Changing an antibody against mycothiol acetyltransferase

The target, mycothiol acetyltransferase: MSGLLVRRAEPADFPTVARLTVAAYEADGQLKGETGYAPVLADVATRAETGEVLVAADEVTGEVVGAVTFVLPGTPYAELAGPGEAEFRMLAVDPAAQGRGAGAALVGACVARATELGCSAVVICVRSGLAPVARRLYARLGFVRAPEKDWTPLPGVELLGLRLDLTPPA

The starting antibody Fv (heavy chain H:, light chain L:, each numbered sequentially): VH: EVQLVESGGGLVQPGGSLRLSCEASEIKISLYRMNWVRQAPGKGLEWVSIIQIDGYTSYADSVKGRFTISRDNSKNTMYLQMNSLRAEDTAVYYCARNEGNSYLEFWGQGTLVTVSS VL: QSVLTQPPSVSAAPGQKVTISCSGSSSKFRYSRISWYQQLPGTAPKLLIYDNNYRPSGIPDRFSGSKSGTSATLGITGLQTGDEADYYCGTYDKKIGGIVFGGGTKLTVL

This is the structural model for those sequences.
Amino acid sequence: MSGLLVRRAEPADFPTVARLTVAAYEADGQLKGETGYAPVLADVATRAETGEVLVAADEVTGEVVGAVTFVLPGTPYAELAGPGEAEFRMLAVDPAAQGRGAGAALVGACVARATELGCSAVVICVRSGLAPVARRLYARLGFVRAPEKDWTPLPGVELLGLRLDLTPPA
Amino acid sequence: EVQLVESGGGLVQPGGSLRLSCEASEIKISLYRMNWVRQAPGKGLEWVSIIQIDGYTSYADSVKGRFTISRDNSKNTMYLQMNSLRAEDTAVYYCARNEGNSYLEFWGQGTLVTVSS
Amino acid sequence: QSVLTQPPSVSAAPGQKVTISCSGSSSKFRYSRISWYQQLPGTAPKLLIYDNNYRPSGIPDRFSGSKSGTSATLGITGLQTGDEADYYCGTYDKKIGGIVFGGGTKLTVL
């Protein structure tokens, strides 16, 4: 068992969430040549005002080891979600805490939240050629390619869309 | 209600410069992709420039090297600096806000730039 | 590089139906998310349809969007003289990181 609790982030968590999110993106090579994106990742307070920031915390020590931002259409951080869909972004696990299932726990919480809200799907994107662990996790959880959600925010930053359908087949 | 108000248009000679402003209300522009779109008299819409949330900028080929998009988050204002203006830059210039990554929901009313001798 | 092609004009009488097409030159057009904009004379563009077929709040259901693998269509039923405008399709273009527009279609209501 992971020994992790997934909960909503509180203001006391924000410095840790900022640090681990930037660190996780740096460790995965996602920040090379993009000096303007680290401040976006670090601005947790603004994300928490307009979306739901979730953390994975050690049940015994309270240490926060991962975070994710869950958003709905029409809010500032929603990039992909259309009507009836939910989206999560900025999934990050502290590089020092890999192997505890924090990523799976956070994604599971986003899926559960979307289900609770009656959403028809969860949509995300992953950077092409990066994040092999996260991509394997998404595949195991049933996310499939959604090519219509692909986009390129910057030259050389190609994001591939993925979708988990929450609506039962007819 | 979200409002986008452009200003700074006017008459300018070829080779001249002009700076357009787009002031936003009810939103923080730092949270959105912001665009300039222009429309020459009797012509269609032409995308001109975007500033991304992280500050990265890109431009249509027709204006690259001459136009610079920027923003001042403390004034909640986006700018378009237009240098080395040409007759073909004559247009109404609109600012527009992306929703997510796929469409432009909010538009200003536009400001007219006329480049003429 | 998305190039969106629209007819330059269409016309129909009040009360009729009209459709406006938007076709892409790319084999990936079937994955594009298409938006539609109305521009009444002397005004700024206004969003009518996004993500192929969704209406923003305040857009009446007589405006509709659909998309096939090769073209997108704006439909207007119960045509009114106030619908006389220019209509533009638009889509996200990965190369520029922004929206590109079709050439526009002038709708005349006769």

All structures and binding outcomes here are computational predictions, and none has been measured.

Design 1. Q: H:Leu31 rests against the target's Thr46, Pro76 and Tyr77, and H:Tyr56 against its Leu154 and Pro155. If we introduce H:L31H and H:Y56D, does predicted binding go down?

A: Yes, it drops sharply, and the starting sequence remains the working design. No reliable bound arrangement emerges. Both changes put more polar groups against largely nonpolar surfaces, which may explain the loss, but this pair cannot tell us how much each contributes.

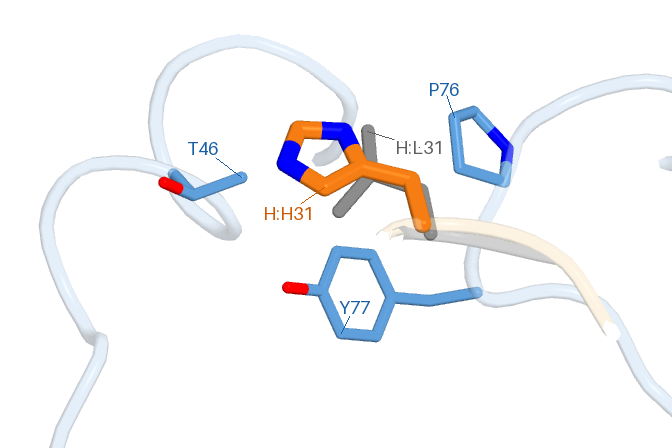
H:L31H laid onto the earlier design's pose near target Thr46, Pro76 and Tyr77, with the old side chain gray, the new one orange and target residues blue. These views use one predicted model apiece and draw its polar contacts as dashes; the description keeps to bonds found in a majority of the models.

Design 2. Q: H:Tyr56 lies against target Leu154 and Pro155. Should we expect tighter or looser binding after H:Y56S alone?

A: Much looser, by the prediction, so the tyrosine stays. Again the antibody cannot be placed with confidence. Serine keeps a hydroxyl but lacks the ring, suggesting that this leucine and proline patch needs a broad nonpolar cover.

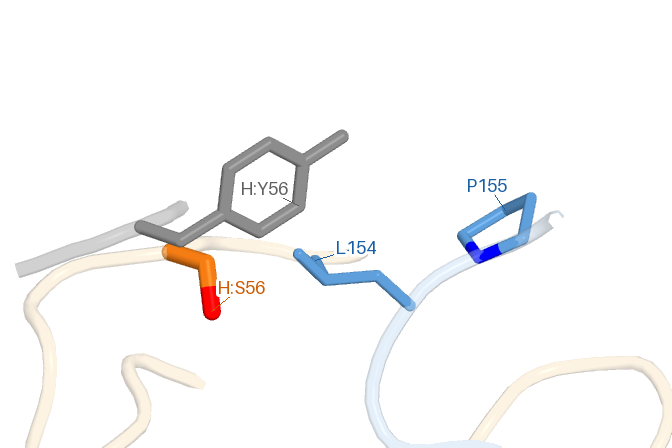
H:Y56S beside target Leu154 and Pro155.

Design 3. Q: H:Ser58 has no lasting contact with the target. Does H:S58L hurt or help predicted binding?

A: It helps, and the change joins the working design. H:Leu58 reaches target Pro155, which H:Tyr56 also touches. The longer, greasier side chain probably buries more of that patch.

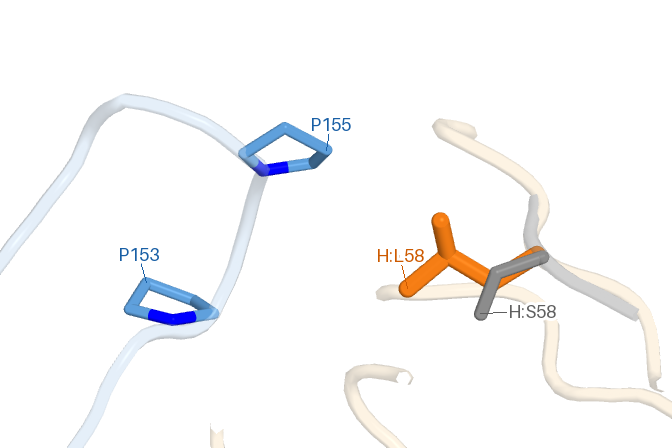
H:S58L beside target Pro153 and Pro155.

Design 4. Q: The framework residue L:Tyr50 sits against target Pro83. Does L:Y50R improve modelled binding, or is it a liability?

A: It's a liability, and we keep the tyrosine. The arginine only grazes Pro83. Elsewhere, H:Glu99 gains a hydrogen bond to the backbone of target Gly74, while L:Tyr92 loses its packing against target Thr152. A flexible, charged chain is likely a poor substitute for an aromatic face against proline.

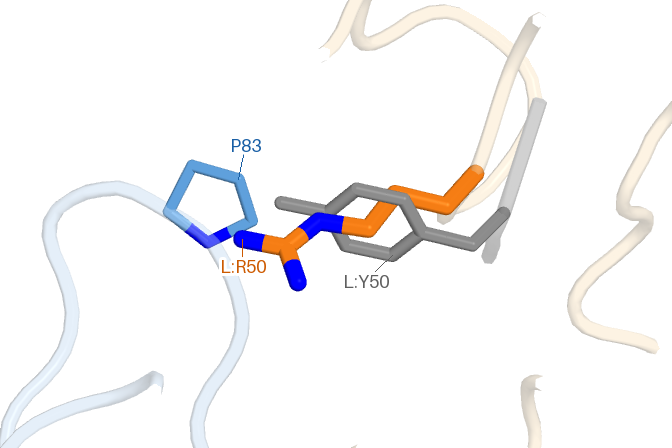
L:Y50R beside target Pro83.

Design 5. Q: L:Tyr92 touches target Trp151 and Thr152 and hydrogen-bonds to the Thr152 backbone. What does L:Y92I do to complex formation?

A: It is predicted to leave complex formation about the same, and the change is not carried forward. Isoleucine makes no consistent contact with the target. The contacts do not explain why giving up both packing and a hydrogen bond costs so little.

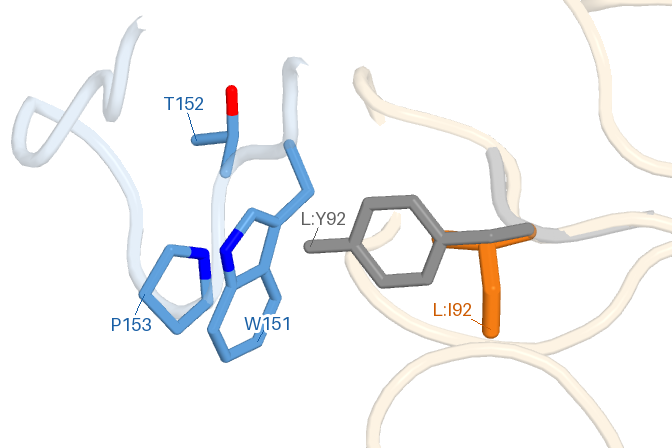
L:Y92I beside target Trp151, Thr152 and Pro153.

Design 6. Q: H:Tyr32 leans on target Pro76, while H:Glu99 just brushes target Gly74 and Thr75. If we introduce H:Y32W and H:E99Q, does predicted binding go down?

A: No, it goes up, and both changes enter the working design. H:Trp32 covers Thr75 as well as Pro76, and H:Gln99 settles against Gly74. The larger ring may bury more of the loop, and a neutral amide may be easier to tuck against it than a carboxylate. Since they arrive together, neither can claim the credit.

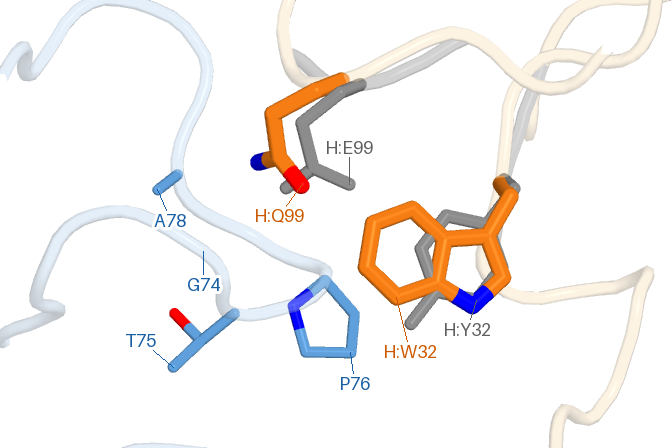
H:Y32W and H:E99Q beside target Gly74, Thr75, Pro76 and Ala78.

Design 7. Q: L:Tyr50 contacts target Pro83, and L:Lys94 lies against target Asp150, forming a salt bridge. Is modelled binding tighter or looser after L:Y50M and L:K94Y?

A: Looser, so neither is kept. L:Met50 still meets Pro83, and L:Asp51 now packs there too. L:Tyr94 touches target Trp151, but the salt bridge is gone. The cost could come from the lost charge pair, the lost ring at L:50, or both.

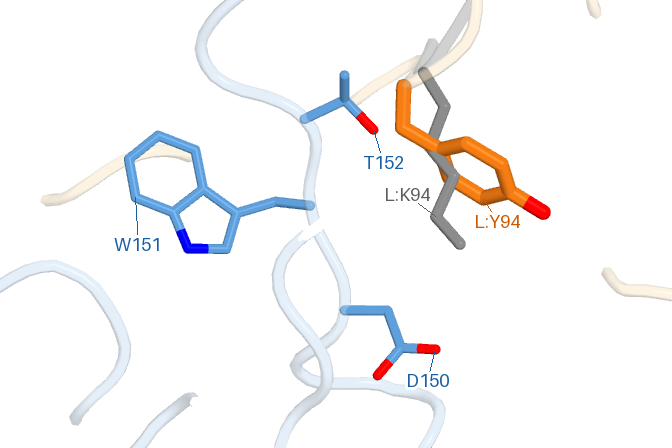
L:K94Y beside target Asp150, Trp151 and Thr152.

Design 8. Q: L:Tyr31 rests on Pro147 and Glu148 in a target helix. Is L:Y31R expected to improve binding, or is it a liability?

A: It's a predicted liability, and the working design stands. Arginine keeps the Pro147 contact but loses Glu148, forming no salt bridge despite the opposite charge. The flat tyrosine ring seems to fit this surface better.

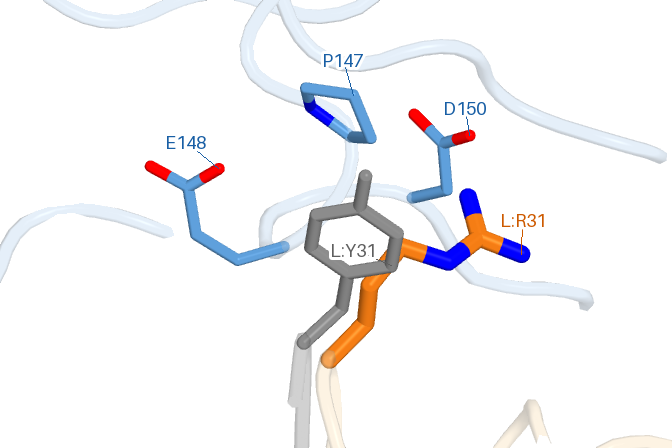
L:Y31R beside target Pro147, Glu148 and Asp150.

Design 9. Q: L:Tyr54 is another residue pressed against target Pro83. How does L:Y54L affect complex formation?

A: Complex formation is predicted to be disfavored, and the change is dropped. Leucine still touches Pro83, so the contacts alone do not explain the result. Proline often stacks well on aromatic rings, and a branched side chain may not reproduce that fit.

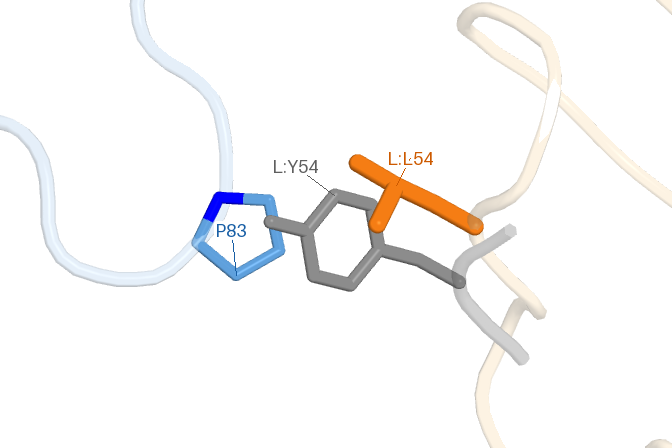
L:Y54L beside target Pro83.

Design 10. Q: H:Asn101 touches target Trp151 and shares a backbone-to-backbone hydrogen bond with target Glu79. If we introduce H:N101F, does computed binding go down?

A: No, it goes up, and the working design takes the change. H:Phe101 keeps the backbone bond and the Trp151 contact while adding target Leu80 and Lys149. L:Arg33 also gains packing against target Glu148. The ring probably fills a space between two stretches of the target, where leucine, tryptophan and the lysine's carbon chain can offer nonpolar surface.

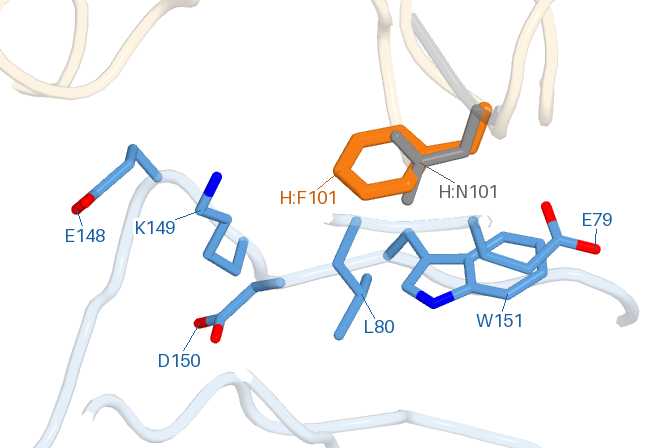
H:N101F among target Glu79, Leu80, Glu148, Lys149, Asp150 and Trp151.

Design 11. Q: H:Arg33 forms a salt bridge with target Glu79 and lies against target Trp151. Do we expect tighter or looser binding after H:R33S?

A: Far looser in the prediction, so the arginine stays. Serine has no stable hold on the target, and new packing between H:Gln52 and target Pro153 does not compensate. The likely cause is losing the charge pair and the tryptophan contact at once.

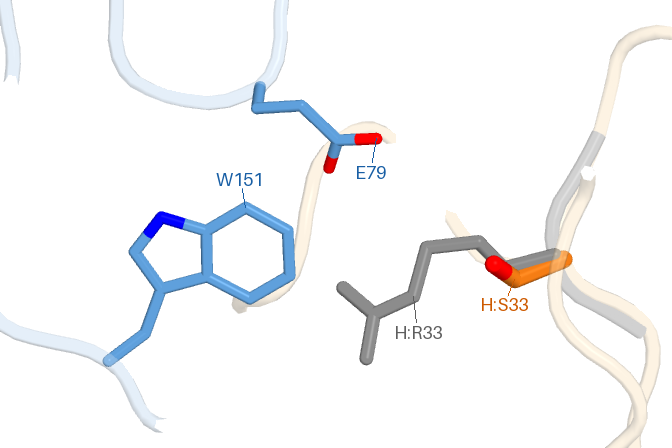
H:R33S beside target Glu79 and Trp151.

Design 12. Q: Neither L:Gly97 nor L:Gly98 keeps in contact with the target. Do L:G97A and L:G98A together hurt or help predicted binding?

A: Neither, really, and the glycines remain. L:Ala97 skims target Thr152 and Pro153, while L:Ala98 finds no regular partner. The added methyl groups appear to be tolerated but to bury too little to matter.

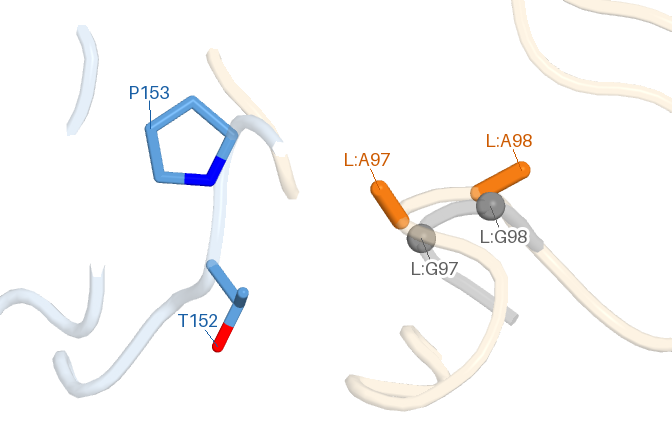
L:G97A and L:G98A near target Thr152 and Pro153.

Design 13. Q: L:Asp51 makes only glancing contact with target Gly82 and Pro83. Does L:D51S improve modelled binding, or is it a liability?

A: It's a liability, and it is left out. Serine loses even that light touch, though so small a difference hardly explains the outcome. The aspartate might help position neighboring antibody side chains.

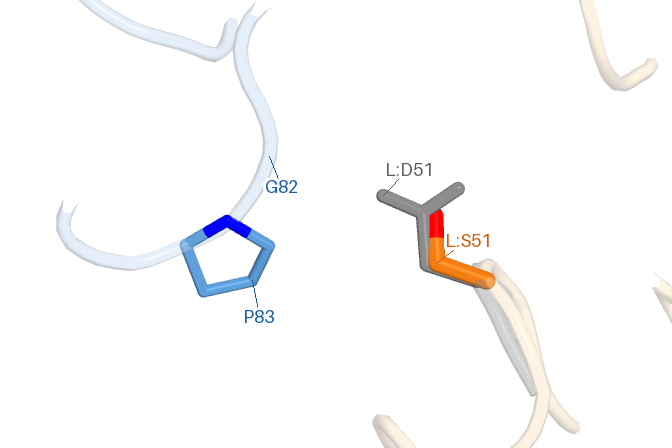
L:D51S near target Gly82 and Pro83.

Design 14. Q: H:Arg33 pairs with target Glu79 and rests on target Trp151. What happens to complex formation with H:R33I?

A: It is predicted to be strongly disfavored, and arginine again stays. No dependable bound structure comes out. With serine and isoleucine both faring so poorly, this position appears to need arginine's reach and positive charge, which isoleucine's nonpolar bulk cannot replace.

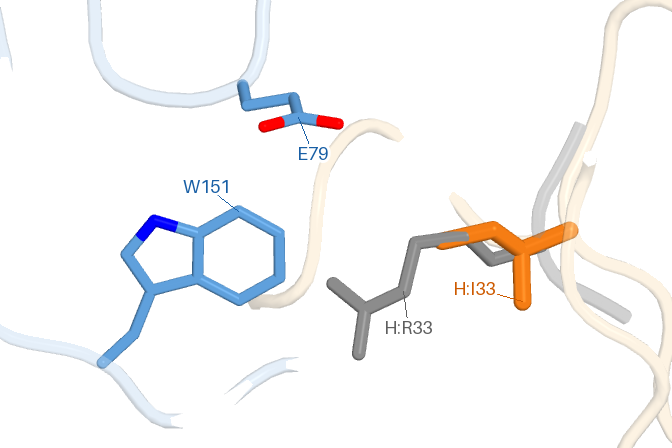
H:R33I beside target Glu79 and Trp151.

Design 15. Q: H:Asp54 touches target Gly36 and Tyr37. H:Phe101 nestles among target Leu80, Lys149 and Trp151, with a backbone bond to Glu79. If we introduce H:D54H and H:F101D, does predicted binding go down?

A: Yes, it drops steeply, and both changes are discarded. H:His54 meets target Tyr37 and Val40, while H:Asp101 retains only Trp151. H:Tyr56 loses target Pro155, and L:Arg33 loses both its hydrogen bond to the target's Leu80 backbone and its Glu148 packing, although L:Tyr92 gains packing against target Thr152. Placing a carboxylate where the ring sat is a plausible cause, but the histidine may contribute too.

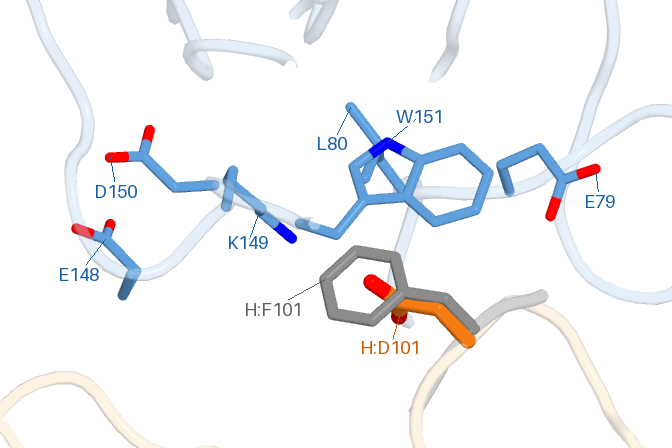
H:F101D among target Glu79, Leu80, Glu148, Lys149, Asp150 and Trp151.

Design 16. Q: L:Tyr54 sits on target Pro83. Is computed binding tighter or looser after L:Y54F?

A: Neither, really, so the working design keeps tyrosine. Phenylalanine holds the same Pro83 contact. Set beside the weaker leucine variant, this suggests that the aromatic ring matters and the hydroxyl is dispensable.

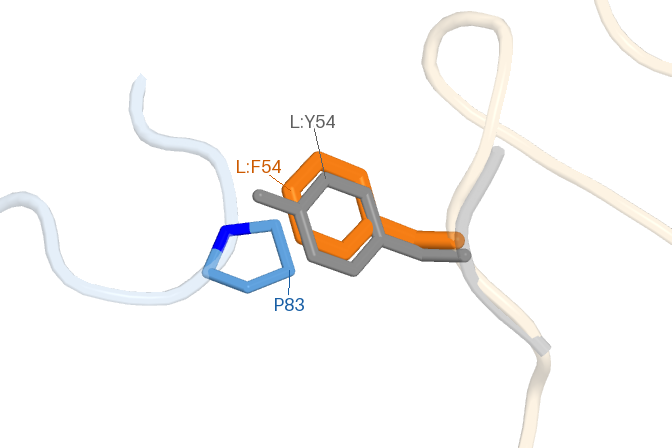
L:Y54F beside target Pro83.

The best design overall is design 10, which carries H:Y32W, H:S58L, H:E99Q and H:N101F. It has a confidently modelled interface and is predicted to bind far better than the starting antibody.

Its sequence: VH: EVQLVESGGGLVQPGGSLRLSCEASEIKISLWRMNWVRQAPGKGLEWVSIIQIDGYTLYADSVKGRFTISRDNSKNTMYLQMNSLRAEDTAVYYCARNQGFSYLEFWGQGTLVTVSS VL: QSVLTQPPSVSAAPGQKVTISCSGSSSKFRYSRISWYQQLPGTAPKLLIYDNNYRPSGIPDRFSGSKSGTSATLGITGLQTGDEADYYCGTYDKKIGGIVFGGGTKLTVL

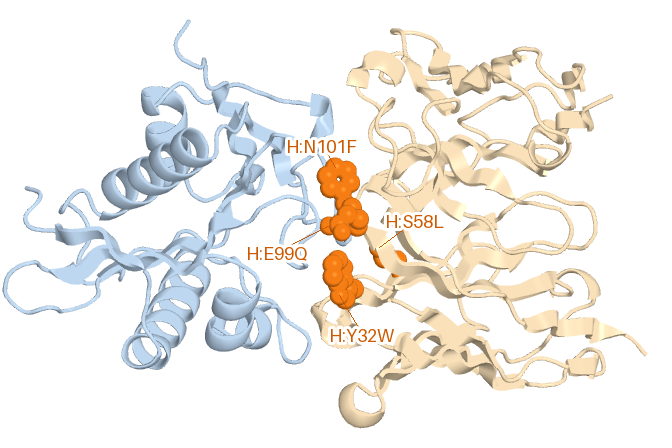
The whole final complex, with the target pale blue, the antibody pale orange and the side chains that differ from the start as orange spheres.

So what does this target want from a binder? At its Glu79 and Trp151, the predictions favor a long, positive side chain, H:Arg33, together with an aromatic one, H:Phe101, that also reaches Leu80 and Lys149. Along the target loop from Gly74 to Pro76, they favor H:Trp32 and H:Gln99 as a pair, with the glutamine hydrogen-bonding to the Thr75 backbone in the final model.

They also favor aromatic rings against the target's prolines: H:Tyr56 at Pro155, L:Tyr31 at Pro147, and L:Tyr50 plus either tyrosine or phenylalanine at L:54 around Pro83. Leucine is preferred to serine at H:58, although its Pro155 contact is not a steady feature of the final model. Aspartate is preferred to serine at L:51, for unclear reasons. There is more freedom at L:92, which tolerates isoleucine, and at L:97 and L:98, which tolerate alanine.

The predictions argue most strongly against shortening and neutralizing H:Arg33 or swapping H:Tyr56 for a small polar residue. They also discourage arginine at L:31 or L:50, leucine at L:54 and, with less certainty about the cause, an acid at H:101.